# Designing a minibinder against a betaproteobacterial TNase-like protein

A phenylalanine juts from a helix of the target, one turn from a glycine that leaves a shallow hollow in the surface. Arginine-rich loops lie to one side. The target is a TNase-like domain-containing protein from Betaproteobacteria, and the binder is an 83-residue miniprotein.

Target sequence: MLAATLLCLVVGISDGDTLTARCGEPGQYEQVKVRLQGIDAPERKQPFGERSRQALAELTFQKEAELRCTKTDRYKRQVCTVWVAPASAPTGPHTLDAGLAMITQGMAWWYRAYSREQSLQERGQYEFAEQEAMARKVGLWRDSHPIAPWDWRKVSRESR

Starting binder: DEDEDFSEDEEKEYKKQFKKLSKKEKIKIWFTVLYNAYGGDAEALKKLLKKLGGKLKEKLKKAQKNIKLDTDLIEEVKKLINQ

Predicted starting complex, target first:
């Protein structure tokens, strides 16, 4: 089955890997909760969590976005790549992959659990961007021992 | 399911497939990352590469005749990313 492509307006940012988009036609708009494919961002209460959310907002909030969606997850979110026009050409084509930009800035991790639908090209892009962000110590990689969000969630549950 | 990482076998298969990618495909990967690193600002990226272009173009001609723009961008941005 071909992935669905939707043209939407980003109307809300929940955290660094989750946003809300308004999609459809006038009079029939629907809000779609989107989980960005292939990334996992620091949790809101985790170090860099708010900075990660702000970074996604700077890339996407109140912008037209092309969503390329592959599945619905168990939380009823659409799993998509999110494409926007660059700030330098805001009326131009949607050539900026927001998830890849998040990794490049050190604001999210490459997350293989949401990567199984990623092409070999996309997996290579996300891996390379993560390795380069780590090597250059940008964003969350400024911390010498950053905790991955999936480990953070495990530790938080165990400490209750 | 959504929180599961790649298995050891999936990781090995990915690495194997990545090694089989052509030079052109690998350069496209690196160019895409570089384009994103510059916020999708193609003009800013082109200006940087013109500044560095002589050294980059000379080195890349030996390796990649078929990928003019992509090859010019990738090596120079690899240097910048590694600063």
């Amino acid at each position: 089955m071909l992935a669905a492509t939707l043209l939407c307006l980003v109307v809300g940012i929940s955290d660094g890997d989750t946003l809300t988009a308004r999609c459809g036609e006038p009079g029939q708009y629907e809000q779609v909760k989107v989980r960005l494919q292939g990334i996992d961002a620091p949790e809101r209460k985790q170090p860099f969590g708010e900075r990660s959310r702000q970074a996604l907002a700077e890339l996407t909030f109140q912008k037209e976005a092309e969503l390329r969606c592959t599945k619905t997850d168990r939380y009823k979110r659409q799993v998509c790549t999110v494409w926007v026009a660059p700030a330098s050409a805001p009326t131009g084509p949607h050539t900026l992959d927001a998830g890849l930009a998040m990794i490049t800035q050190g604001m999210a991790w490459w997350y293989r659990a949401y990567s199984r639908e990623q092409s070999l090209q996309e997996r290579g892009q996300y891996e390379f961007a993560e390795q380069e962000a780590m090597a250059r110590k940008v964003g969350l990689w400024r911390d010498s021992h950053p905790i991955a969000p999936w480990d953070w969630r495990k530790v938080s549950r165990e400490s209750r | 399911d959504e929180d599961e990482d790649f298995s050891e076998d999936e990781e090995k298969e990915y690495k194997k497939q990545f090694k089989k990618l052509s030079k052109k495909e690998k350069i496209k990967i690196w160019f895409t990352v570089l384009y994103n690193a510059y916020g999708g600002d193609a003009e800013a990226l082109k200006k940087l590469l013109k500044k560095l272009g002589g050294k980059l173009k000379e080195k890349l001609k030996k390796a990649q005749k078929n990928i003019k723009l992509d090859t010019d961008l990738i090596e120079e941005v690899k240097k910048l990313i590694n600063q």

All structures and binding effects here are computed estimates, and only experiments could confirm them. Each variant is built on the template, meaning the best design so far, and compared with it. Swapped residues belong to the binder, and the partners they touch belong to the target.

## Helices 1 and 2 on the central face

The first variant is E11->R + Y14->M + I29->A. E11 pairs with target R112, Y14 lies among W110, L120, R123 and E127 with hydrogen bonds to the last two, and I29 covers Q121, G124 and Q125. The result is predicted to be a far looser binder than the template. It has no reliable docked position. Charge repulsion, the missing ring and lost bulk could all contribute.

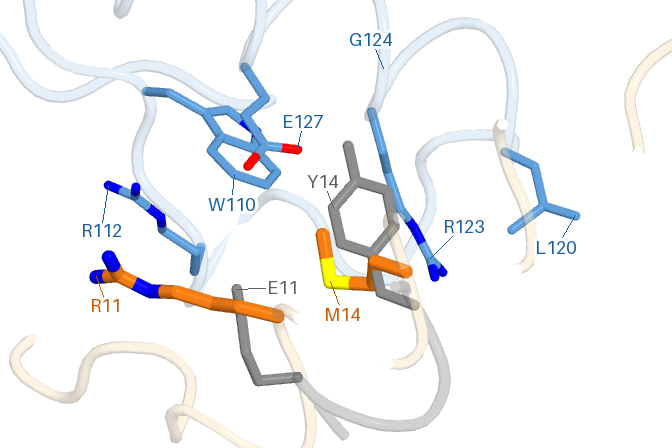
Y14->M and E11->R near target W110, R112, R123 and E127, with old side chains gray, new ones orange and target residues blue. Only one of the repeated predictions is pictured each time, with dashes for its possible hydrogen bonds; the description keeps to bonds found in a majority of the models.

E11->I + E25->D changes the partner of target R112 and a residue whose backbone bonds to Q121. Predicted binding trails that of the template. D25 keeps the backbone bond, but I11 has no lasting contact, the binder shifts, and its N36 leaves target A101. Losing the salt bridge may be part of the cost.

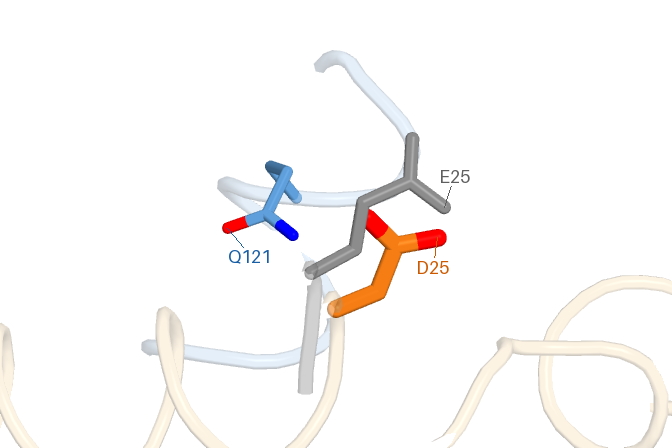
E25->D beside target Q121.

In T32->H + I81->Y + N82->H, only T32 starts at the interface, against target Q125. Put simply, the binder is expected to stick about as before. H32 adds contact with target W83, binder E25 loses its backbone bond, and the other new residues stay clear. Position 32 seems to have room for a ring.

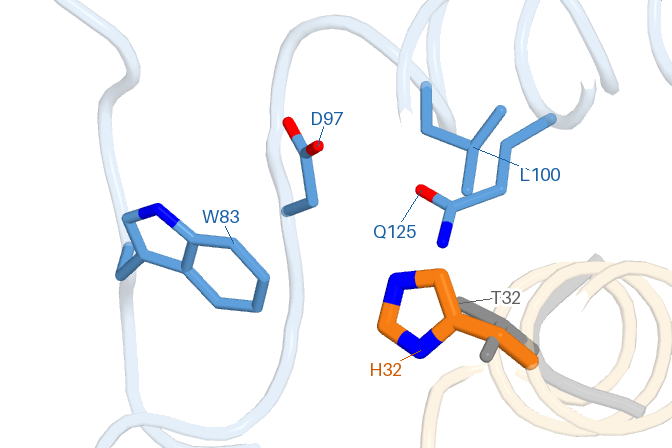
T32->H with target W83, L100 and Q125.

Next comes K15->P + N36->D. K15 forms a salt bridge with target E127, while N36 rests on L100 and A101 and bonds to the A101 backbone. This is modelled as a much weaker binder, and no convincing complex emerges. Proline may disrupt helix 1, and aspartate lacks the amide that lets asparagine donate hydrogen bonds.

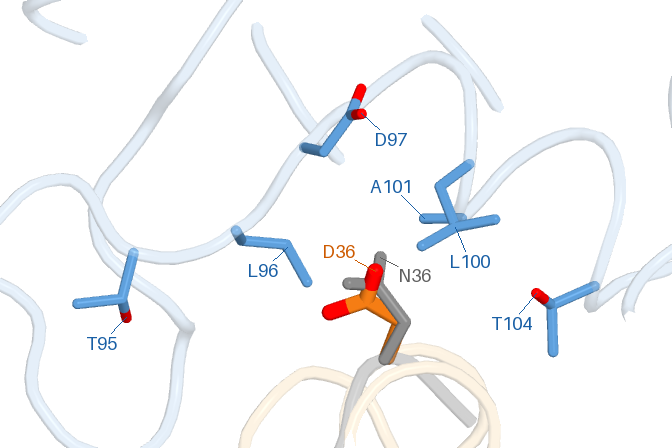
N36->D among target D97, L100 and A101.

F18->M + Q64->F alters a residue over target G124 and a loop residue with no steady partner. Computed binding surpasses that of the template. M18 reaches both L120 and G124, perhaps because a flexible chain follows the hollow better than a ring. F64 makes no lasting contact here. Binder K28 gains target Q121, and binder D1 takes over E2's salt bridge to R74. Both swaps enter the template.

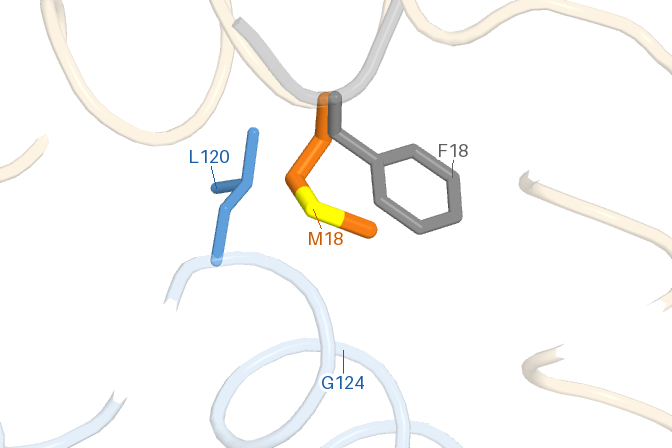
F18->M over target L120 and G124.

## The flanking loops and the hydrophobic strip

E10->Q + L21->Q + D41->E involves a salt bridge to target R116, a nonpolar contact with L120 and a contact with S88, respectively. These swaps make the binder stick less tightly in the prediction. E41 hydrogen-bonds to S88 and Q21 still meets L120, but Q10 only grazes R116, and binder D1 loses R74. Weaker charge pairing and a polar group against leucine are plausible costs.

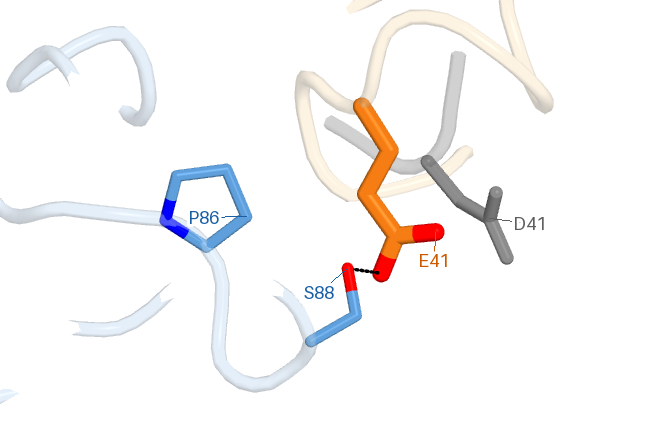
D41->E near target P86 and S88.

In M18->R + I29->L + L73->V, M18 covers target L120 and G124, I29 spans Q121, G124 and Q125, and L73 has no partner. The outcome is a looser predicted binder than the template. R18 trades its packing for a salt bridge to E127, L29 reaches F128 instead of Q121, and V73 stays clear. Binder K28 also leaves Q121. The new charge pair may not repay uncovering the hollow.

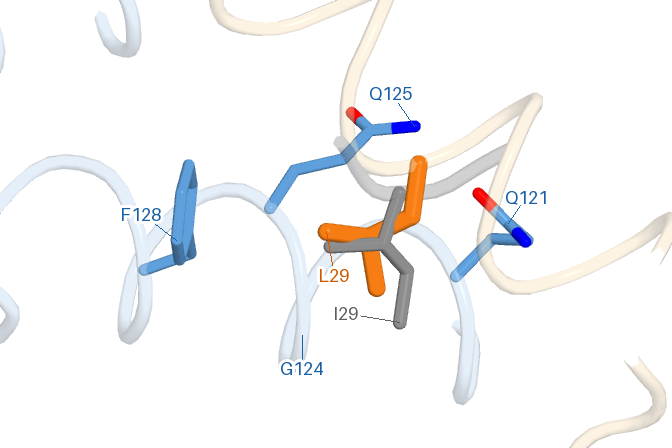
I29->L along target Q121, G124, Q125 and F128.

F6->E + Y14->I + D72->S replaces the ring against target R112, the tyrosine bonded to R123 and E127, and a residue off the interface. Modelled binding falls behind that of the template. E6 and S72 find no partner, and I14 touches only W110 and R112. The binder shifts, gaining hydrogen bonds to R123 and T104 through other residues. Isoleucine probably cannot replace tyrosine's combination of ring and hydroxyl.

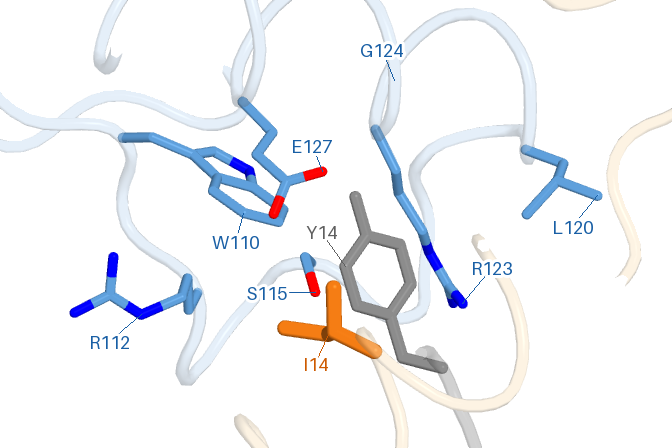
Y14->I among target W110, R112, L120, R123 and E127.

Of the residues changed in D9->E + W30->F + L52->Q, only W30 touches the target, at F128. The binder is predicted to stick more tightly. F30 keeps that contact, while E9 and Q52 make none. Elsewhere, binder K65 meets target A135 and R136, and binder N66 bonds to E132. The smaller ring may let this loop approach, though no swap is tested alone. All three carry forward.

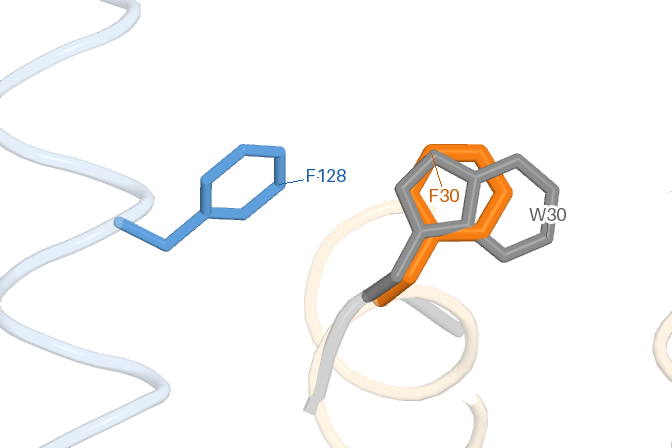
W30->F against target F128.

## The N-terminal tail and the basic patch

D5->E + L21->V + A63->D changes a residue that brushes target R116, one resting on L120 and one whose backbone bonds to R136. The variant is computed to be a tighter binder than the template. E5 forms a salt bridge with K154, plausibly thanks to its extra length. V21 keeps L120, and D63 only skims E132 and R136. Binder E25 adds a hydrogen bond to Q121, and V33 reaches L100. This becomes the template.

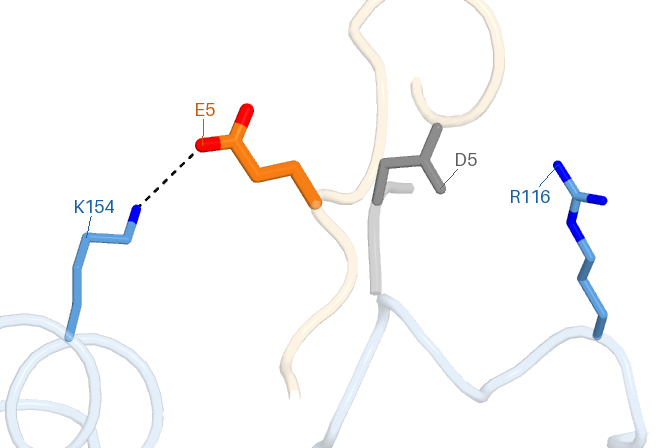
D5->E with target R116 and K154.

In D3->V + K65->Y, D3 starts bonded to target Y111, against W150 and paired with R153. K65 lies on A135 and R136 and bonds to E132 through its backbone. Predicted binding trails the template's by a wide margin. V3 merely brushes A113, Y65 has no steady partner, and binder V33 and N36 lose contacts too. The swaps appear to release two separate holds on the target.

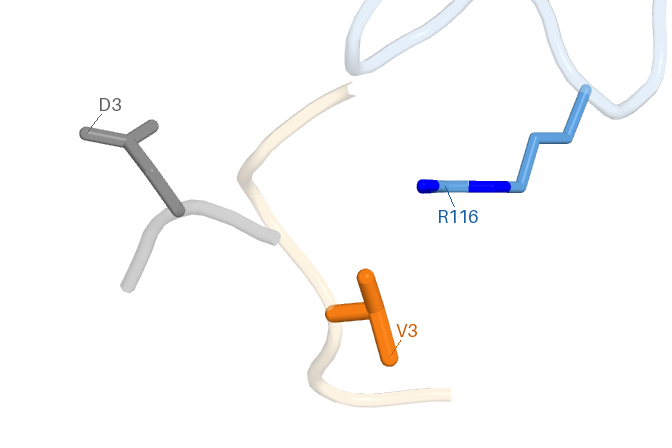
D3->V near target R116, with the old binder laid onto the new pose.

E2->Q + E25->Y + I29->F changes a residue grazing target R74, Y75 and Y114, one hydrogen-bonded to Q121, and the isoleucine over G124. The binder is expected to hold far less tightly. Q2 hardly engages, but Y25 still bonds to Q121, and F29 adds F128 and a backbone bond to Q125. However, binder D3 and E10 lose their salt bridges and Y14 leaves W110. The larger rings may prop the binder out of position.

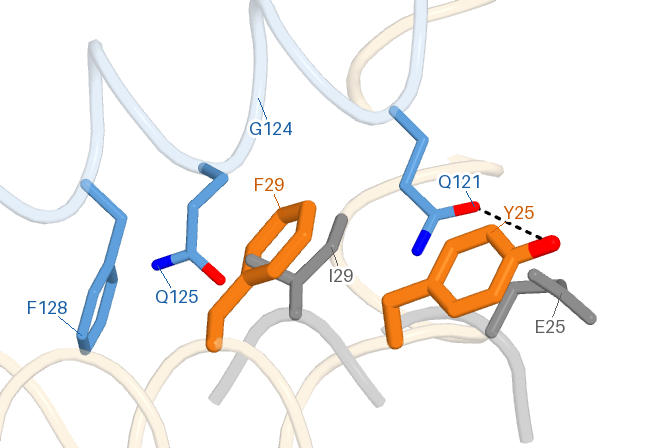
I29->F and E25->Y over target Q121, G124, Q125 and F128.

## The two ends of the interface

In D1->V + F6->W + D41->S, the old residues make a backbone bond to target Y75, lean on R112 and touch S88, respectively. The result is predicted to be about as tight a binder as the template, which stays. V1 meets R74 and S41 meets P86. W6 spreads across W110, R112, R116 and R123, as suits a broad ring among arginines. Binder Y35 loses target T95 and V33 loses L100, possibly offsetting that gain.

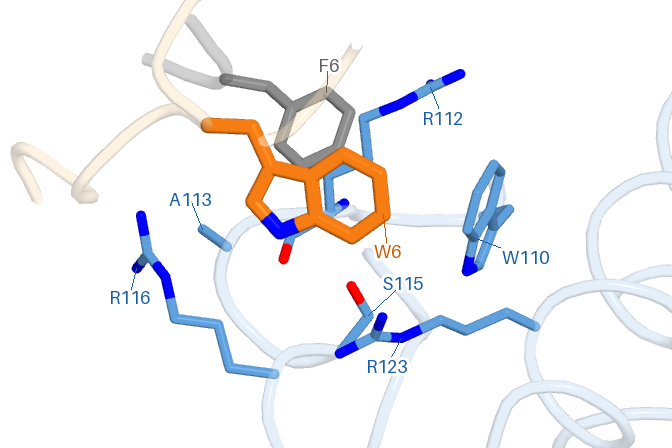
F6->W among target W110, R112, R116 and R123.

E10->Q + N36->W + N66->H touches three polar sites. E10 pairs with target R116, N36 nestles against L96, L100 and A101 while bonding to the D97 and A101 backbone, and N66 bonds to Q131 and E132. Computed binding falls far below that of the template, with no dependable placement. Tryptophan is probably too large for the niche at 36, though either other swap could share the blame.

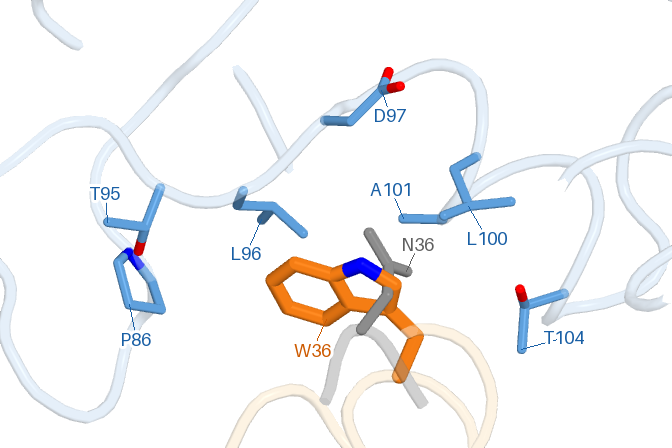
N36->W beside target L96, D97, L100 and A101.

E2->L + G40->A replaces two lightly engaged residues, E2 near target R74, Y75 and Y114, and G40 near P86, S88 and L96. In the model, the binder sticks much as before. L2 makes a backbone bond to Y114, and A40 settles against T95 and L96, while binder Y35 loses its bond to T95. These edge contacts seem largely interchangeable, and neither swap is kept.

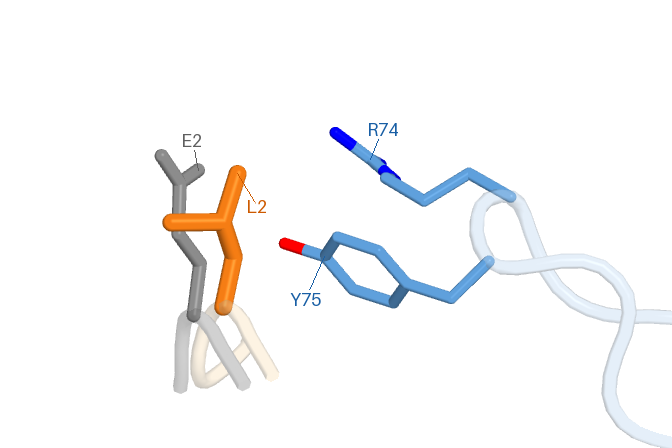
E2->L near target R74 and Y75.

## Helix 2 and the L100 niche

N36->R + D63->E changes the asparagine bonded to the target backbone at D97 and A101, and an aspartate skimming E132 and R136. This gives a far looser predicted binder than the template. R36 keeps a backbone bond to D97 but turns toward W83 and Q125, and E63 has no contact. Binder A37 and Y38 gain target T104, while E25, Y35 and D41 lose contacts. Arginine seems too long for the niche and may unsettle helix 2.

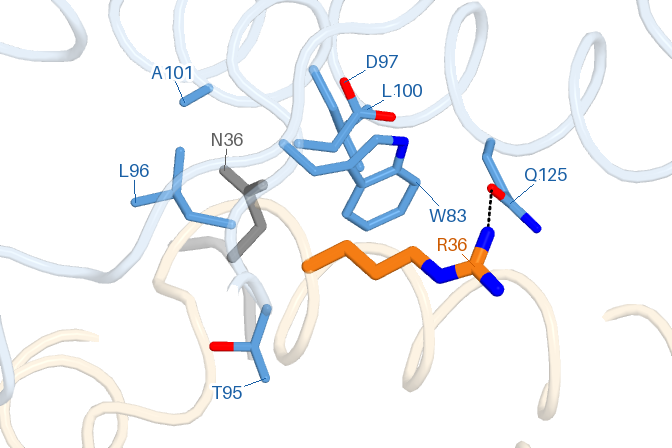
N36->R with target W83, D97, L100, A101 and Q125.

In F6->E + V33->N + A37->Q, F6 starts against target R112, V33 sits among L100, Q125, F128 and A129, and A37 just reaches T104. Predicted binding lags far behind the template's, and no trustworthy complex forms. An earlier variant carrying F6->E still docks, so the polar swaps on a largely nonpolar patch are suspects, although the backgrounds differ.

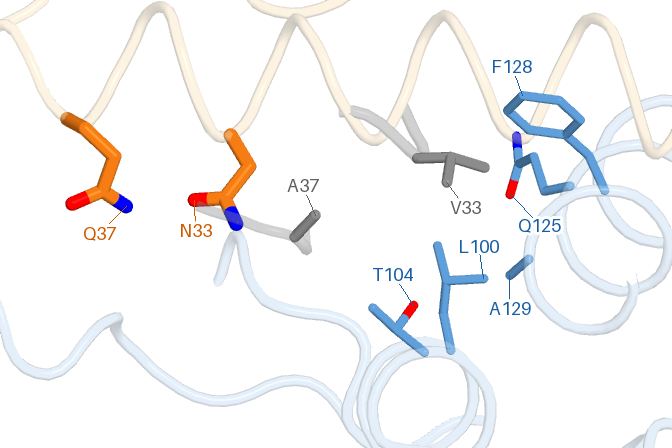
V33->N and A37->Q near target L100, T104, F128 and A129, with the variant laid onto the earlier design's pose.

## What the target wants from a binder

The best design is the template formed by D5->E + L21->V + A63->D, which also carries F18->M + Q64->F and D9->E + W30->F + L52->Q. It is predicted to bind far better than the starting design, with a confidently modelled interface.

Best design: DEDEEFSEEEEKEYKKQMKKVSKKEKIKIFFTVLYNAYGGDAEALKKLLKKQGGKLKEKLKKDFKNIKLDTDLIEEVKKLINQ

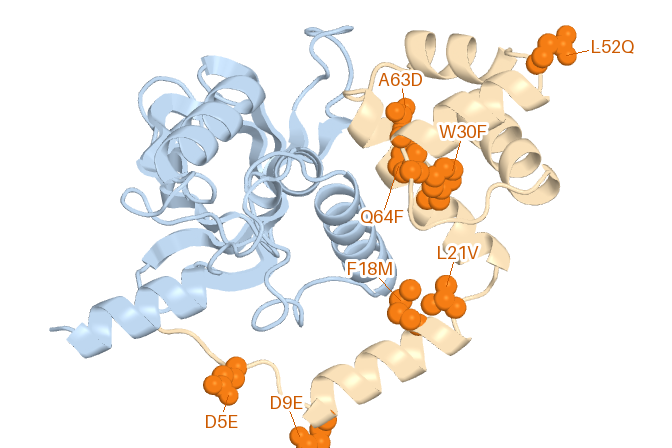
The whole final complex, with the target pale blue, the binder pale orange and side chains that differ from the start as orange spheres.

The predictions favor moderately sized nonpolar side chains along the target helix from L120 to A129, supplied by binder M18, V21, I29, F30 and V33. Binder F64 and I67 also lie against target F128 in this design, while K65 and N66 hold the stretch from Q131 to R136.

They also favor tyrosine at binder position 14, for both packing and hydrogen bonds, and asparagine at 36, where a compact amide can reach the target backbone. Acidic binder residues D3, E5 and E10 match target R153, K154 and R116, and binder K15 matches E127. Position 6 appears to suit an aromatic ring.

The changes to avoid are removing those charges, putting polar groups on the nonpolar strip, introducing proline into helix 1, and adding bulk at 29 or bulk or charge at 36. Positions 1, 2, 32, 40 and 41 look more tolerant. Because the swaps come in groups, each preference is an inference, and extra contacts at one position often come with losses elsewhere.